A binder for integration host factor subunit beta from Haemophilus influenzae had to cover a broad nonpolar surface, spread over helices and strands, while accommodating the charged side chains scattered along it. Burying the first releases water, whereas burying the second is costly unless each finds a partner. All structures and changes in binding described here were computed, and none was checked by experiment.

The target sequence was: MTKSELMEKLSAKQPTLSAKEIENMVKDILEFISQSLENGDRVEVRGFGSFSLHHRQPRLGRNPKTGDSVNLSAKSVPYFKAGKELKARVDVQA

The starting 65-residue minibinder was: SKYSDDEIFELMVKAAGGDFDAVALLLLAVAREMAKESKSEKGKKTARRFLEEFGPPFESELSSQ

The predicted pose of the binder on its target:
């Protein structure tokens, strides 16, 4: 599913809004999630799950070319933990 | 921001299995949190408007499918 497909379907549900207005609202909602995660906050999505940062645990790896130990951590990635109801909805359609 | 809109959107779509109704319900649920927690008045206004335009009764239609 693309952003364009989402916006088309939202427009069909609310034809009084312009495509640009819908785009701007969706953009602001996505940005709220991004900003919350940057601040170290989680975003609860009641009935669906939560957005959070998933930290890769620090590990000492080796550079295969030099043999030096390197730190393979230091990444935080957005993660969504789905609740039971959302998982059941998605699995039924598969 | 540090995380792109595309990155966050793809995460939502994956969680929803590509289902429009589930993505729309996710956006509504986030908008509820945004109306409470956004630090900008623009953000709060956007959240409230999204809830007004796509909440009940349209939310009920999404959930009944």

In the starting model, the binder's first helix lay against target Leu30, Phe51 and Pro78, its second ran from target Leu6 past Phe48 to Phe32, and its third covered target Met25 and Gln14. Each design was made from the running best and compared with it.

S1L+A22N was predicted to be neutral and was not kept. In the second helix, Asn22 hydrogen-bonded to target Arg89 and Gln93, but Leu1 lost the serine's bonds to target Glu31 and Ser34. The two polar changes may have cancelled.

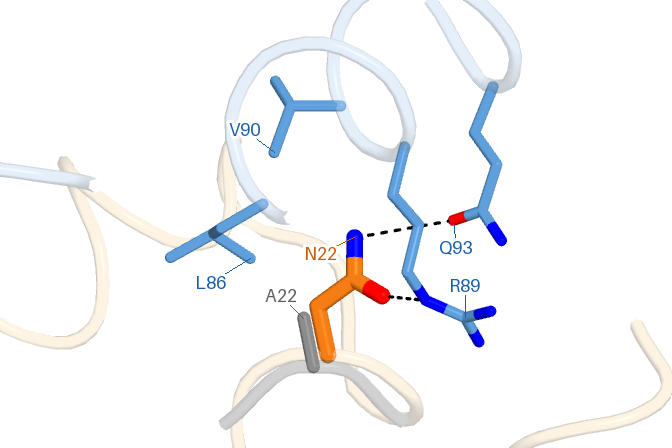
A22N near target Leu86, Arg89, Val90 and Gln93, with the old side chain gray, the new one orange and target residues blue. Here and below, any dashes link polar atoms that lie close in one sampled model; the text goes by what most predictions agree on, which may be fewer bonds.

D19T+L26I+S38I left predicted stability essentially unchanged. Ile26 in the second helix kept target Phe48 and exchanged Phe80 for Val45, one nonpolar neighbor for another. In the loops, Thr19 remained peripheral and Ile38 rested on target Phe32 as serine had.

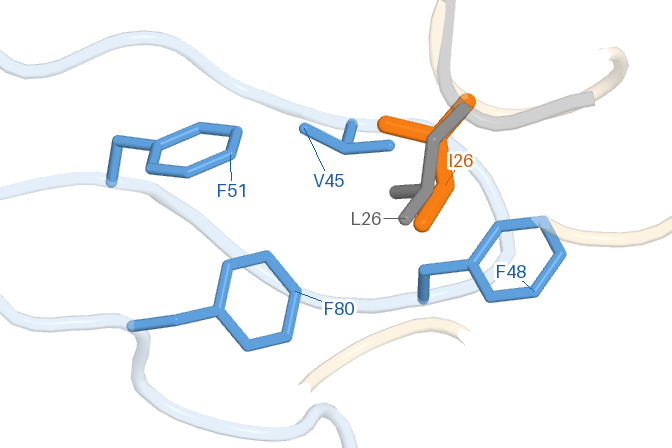
L26I among target Val45, Phe48, Phe51 and Phe80.

S1Y+E53V was predicted to destabilize the complex. Tyr1 gave up the hydrogen bonds to target Glu31 and Ser34, and neighboring binder residues lost backbone bonds. In the third helix, Val53 kept its backbone bond to target Gln14 but could not replace glutamate's side-chain bond. The loosened amino terminus may have contributed, although neither substitution was tested alone.

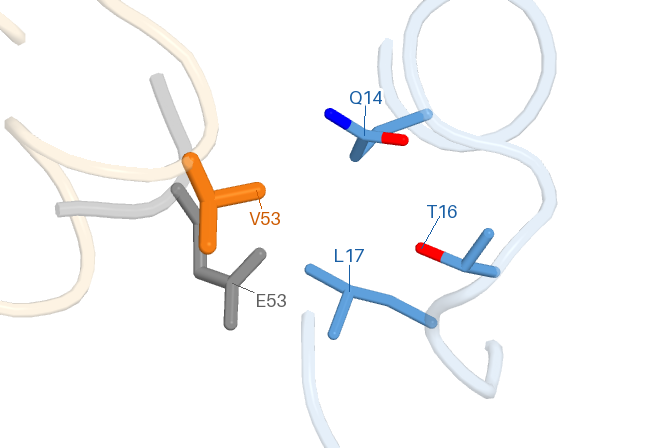
E53V beside target Gln14, Thr16 and Leu17.

F9Y+M34A was predicted to be slightly beneficial and became the running best. In the first helix, Tyr9 preserved the ring's packing against target Thr2, Lys3 and Leu6 and added hydrogen bonds to the backbone of Met1 and Thr2. Ala34 in the second helix withdrew from target Asp28 and Ile29 but still met Phe32. The new hydroxyl plausibly helped by satisfying backbone groups at the edge of a nonpolar patch.

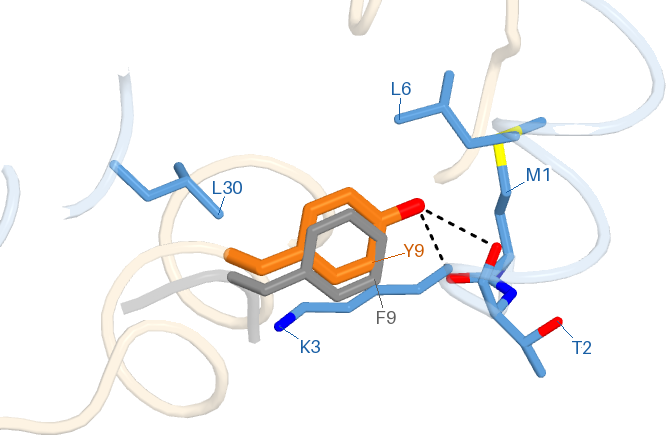
F9Y with target Met1, Thr2, Lys3, Leu6 and Leu30.

The design carrying Y9D+V13W+V30T was predicted to be deleterious. Asp9 lost the tyrosine's hydrogen bonds and its contact with target Leu6, while Thr30 in the second helix lost target Val45 and brought a hydroxyl beside Ile29 and Ile33. New packing of Trp13 against target Met1, Thr2 and Leu6 apparently could not offset the added polarity.

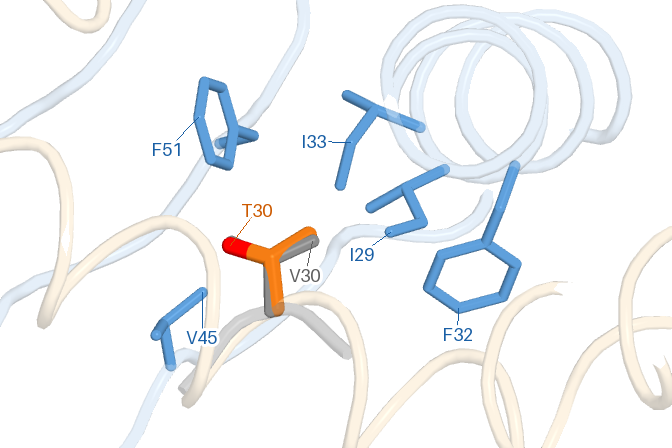
V30T among target Ile29, Phe32, Ile33, Val45 and Phe51.

With L25Y+K42Y+E53I, the complex was predicted to be destabilized. Tyr25 in the second helix kept target Phe48 and reached Arg89. In the third, Tyr42 replaced a salt bridge to target Asp28 with a hydrogen bond and packing, and Ile53 lost the bonds to target Gln14. Removing the countercharge for target Asp28 was one possible cost.

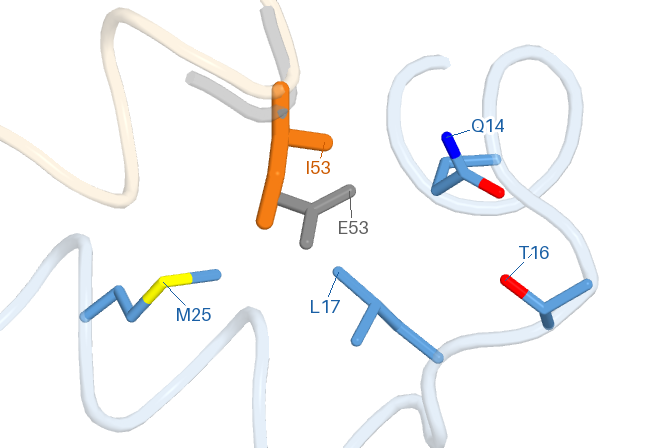
E53I near target Gln14, Thr16, Leu17 and Met25.

F20P+E33R was predicted to be deleterious. At the start of the second helix, Phe20 had spanned target Met1, Leu6, Lys9, Leu10 and Lys13, of which proline retained only Met1 and Lys9. Arg33 stayed on target Phe32 and bonded to the backbone of Glu44. Lost packing need not have been the cause, since proline also constrains the backbone and E33R reversed a charge.

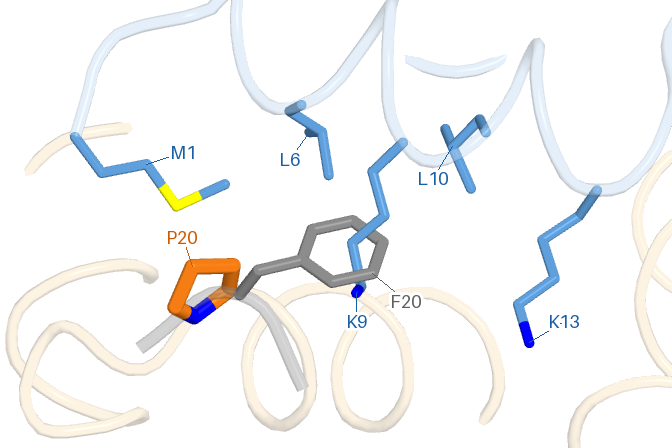
F20P with target Met1, Leu6, Lys9, Leu10 and Lys13.

For M12I+L27F+A47Y, the prediction was a probable destabilization. Ile12 kept methionine's contact with target Phe51. Phe27 in the second helix added target Leu6 and Leu30, and Tyr47 in the third reached target Asp28, Ile29 and Phe32. These gains did not explain the result, though the larger rings may have crowded the interface.

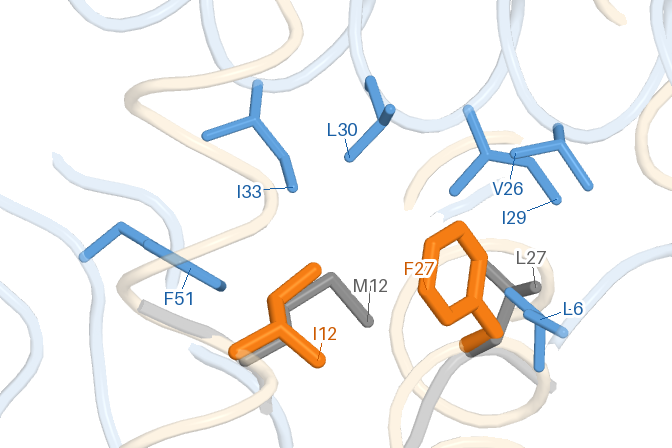
L27F and M12I among target Leu6, Val26, Ile29, Leu30, Ile33 and Phe51.

D5T+I8M+L25V was predicted to be neutral. In the first helix, Thr5 surrendered a salt bridge to target Lys3, while the longer Met8 gained target Ser34 and Leu37 but left Phe51. Val25 still touched target Phe48. Contacts seemed to have been redistributed without net benefit.

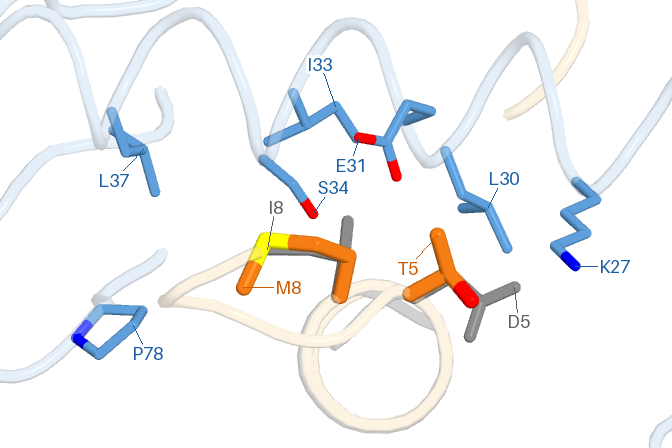
I8M and D5T near target Leu30, Glu31, Ile33, Ser34, Leu37 and Pro78.

G18L+T46W was predicted neither to stabilize nor to destabilize the complex. Loop residue Leu18 only grazed target Met1. Trp46 in the third helix extended packing to target Glu21 and Asn24 but forfeited threonine's hydrogen bond to Asp28, perhaps an even trade.

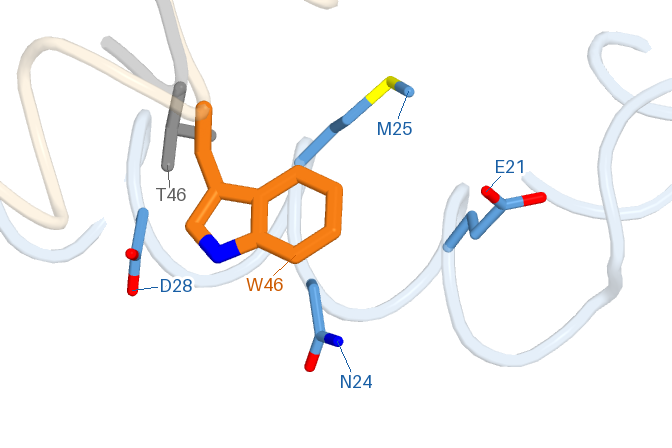
T46W beside target Glu21, Asn24, Met25 and Asp28.

Y9F+V30S was predicted to be slightly deleterious. Phe9 retained the ring packing without the hydrogen bonds to the target backbone, and the small, polar Ser30 drew back from target Ile29, Ile33 and Val45. The result was consistent with a modest role for the hydroxyl, the valine or both.

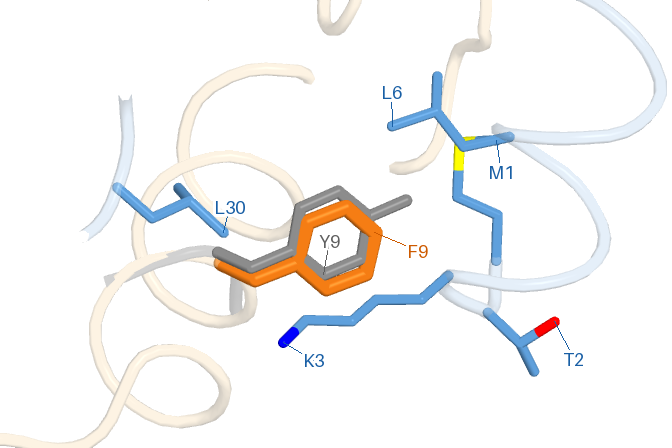
Y9F with target Met1, Thr2, Lys3, Leu6 and Leu30.

The combination V23M+V30I+R49M had a neutral predicted effect. In the second helix, Met23 added target Met1, and Ile30 added target Phe51 to valine's contacts. Met49 in the third stayed on target Met25 but lost the salt bridge to Glu21, which may have offset the extra nonpolar burial.

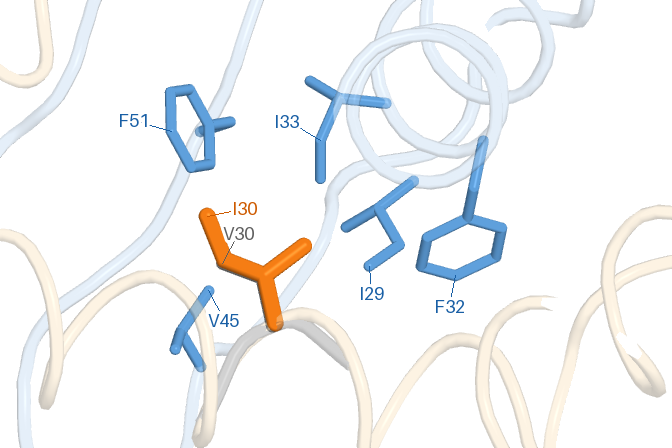
V30I among target Ile29, Phe32, Ile33, Val45 and Phe51.

L11M+F20E was predicted to be neutral. Met11 in the first helix added target Phe80 to its contacts with Phe51, Pro78 and Tyr79. Glu20 kept only target Met1 and approached the like charge of target Glu5. Either the ring at binder position 20 mattered less than its contacts suggested, or gains such as a salt bridge from binder Asp19 to target Arg89 compensated.

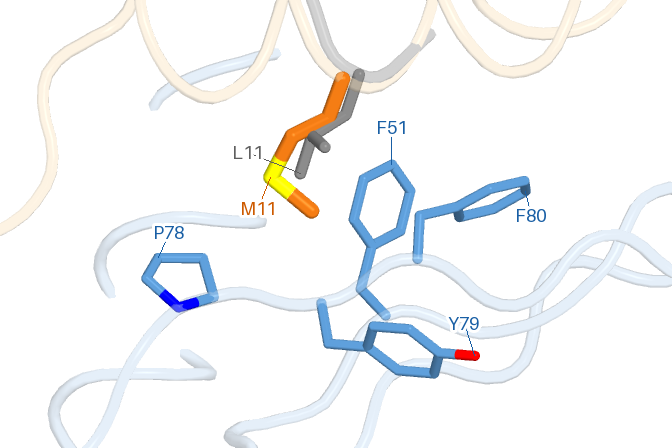
L11M against target Phe51, Pro78, Tyr79 and Phe80.

V23I+K42R was predicted to stabilize the complex and joined F9Y+M34A in the running best. Ile23, one carbon larger than valine, kept target Leu6 and reached Met1. Arg42 preserved the salt bridge to target Asp28 through a guanidinium group, which pairs well with a carboxylate. Closer nonpolar fit, better charge pairing or both could have been responsible.

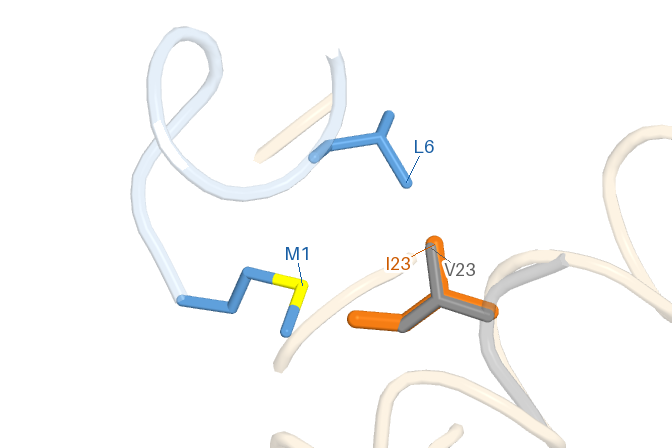
V23I beside target Met1 and Leu6.

M12I+A22L+T46S was predicted to stabilize the complex slightly, and all three substitutions were carried forward. Where Ala22 had scarcely met the target, Leu22 lay against its Arg89, Val90 and Gln93. Ile12 still contacted target Phe51, and Ser46 kept both the packing and the hydrogen bond at target Asp28. Leucine's added coverage was the likeliest contributor, though it was not isolated.

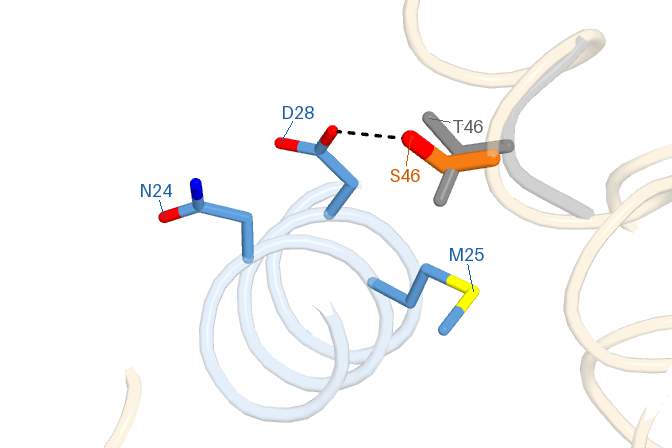
T46S near target Asn24, Met25 and Asp28.

G43I+E53A was predicted to be neutral and was not retained. Ile43 gave the third helix new packing against target Asp28, Glu31 and Phe32, whereas Ala53 kept only the backbone bond to target Gln14. Glutamate's side chain was therefore either dispensable or compensated for.

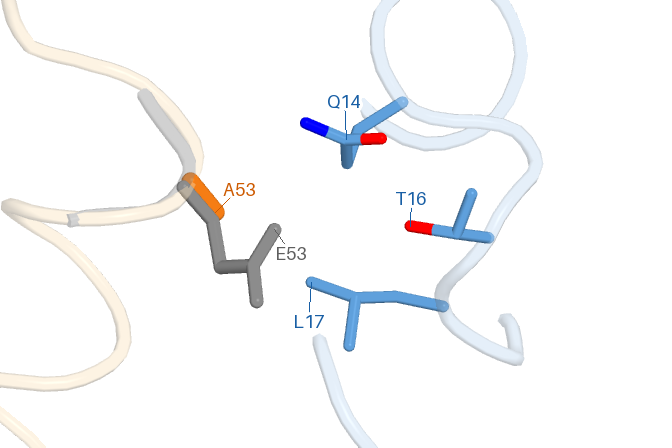
E53A beside target Gln14, Thr16 and Leu17.

The best design overall carried F9Y+M12I+A22L+V23I+M34A+K42R+T46S. Its interface was modelled with confidence, and its complex was predicted to be far more stable than the starting one.

Its sequence was: SKYSDDEIYELIVKAAGGDFDLIALLLLAVAREAAKESKSERGKKSARRFLEEFGPPFESELSSQ

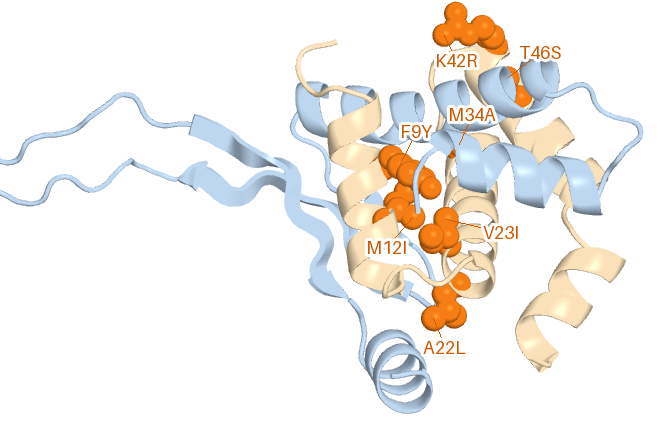
The final complex, with the target pale blue, the binder pale orange and side chains that differ from the start as orange spheres.

Taken together, the predictions favored a nonpolar center of moderately sized side chains. Binder Ile8, Leu11 and Ile12 covered target Leu30, Ile33, Phe51 and Pro78, binder Leu25 and Leu26 met target Phe48, and valine or isoleucine at binder position 30 suited target Ile29, Ile33 and Val45. The favored designs extended this surface with Leu22 and Ile23, and used Tyr9 to combine ring packing with hydrogen bonds to the target's amino-terminal backbone. At the polar rim, they placed arginine at binder position 42 and a small hydroxyl at 46 against target Asp28, and kept binder Arg49 opposite target Glu21.

The predictions disfavored designs with polar residues at binder position 30, aspartate at 9, proline at 20 or no positive charge at 42, and probably the one with added rings at 27 and 47. Because substitutions always came in groups, these preferences remained inferences. Additional contact alone often brought no predicted benefit, and the designs that advanced added packing or hydrogen bonds while the substituted positions kept their existing polar partners.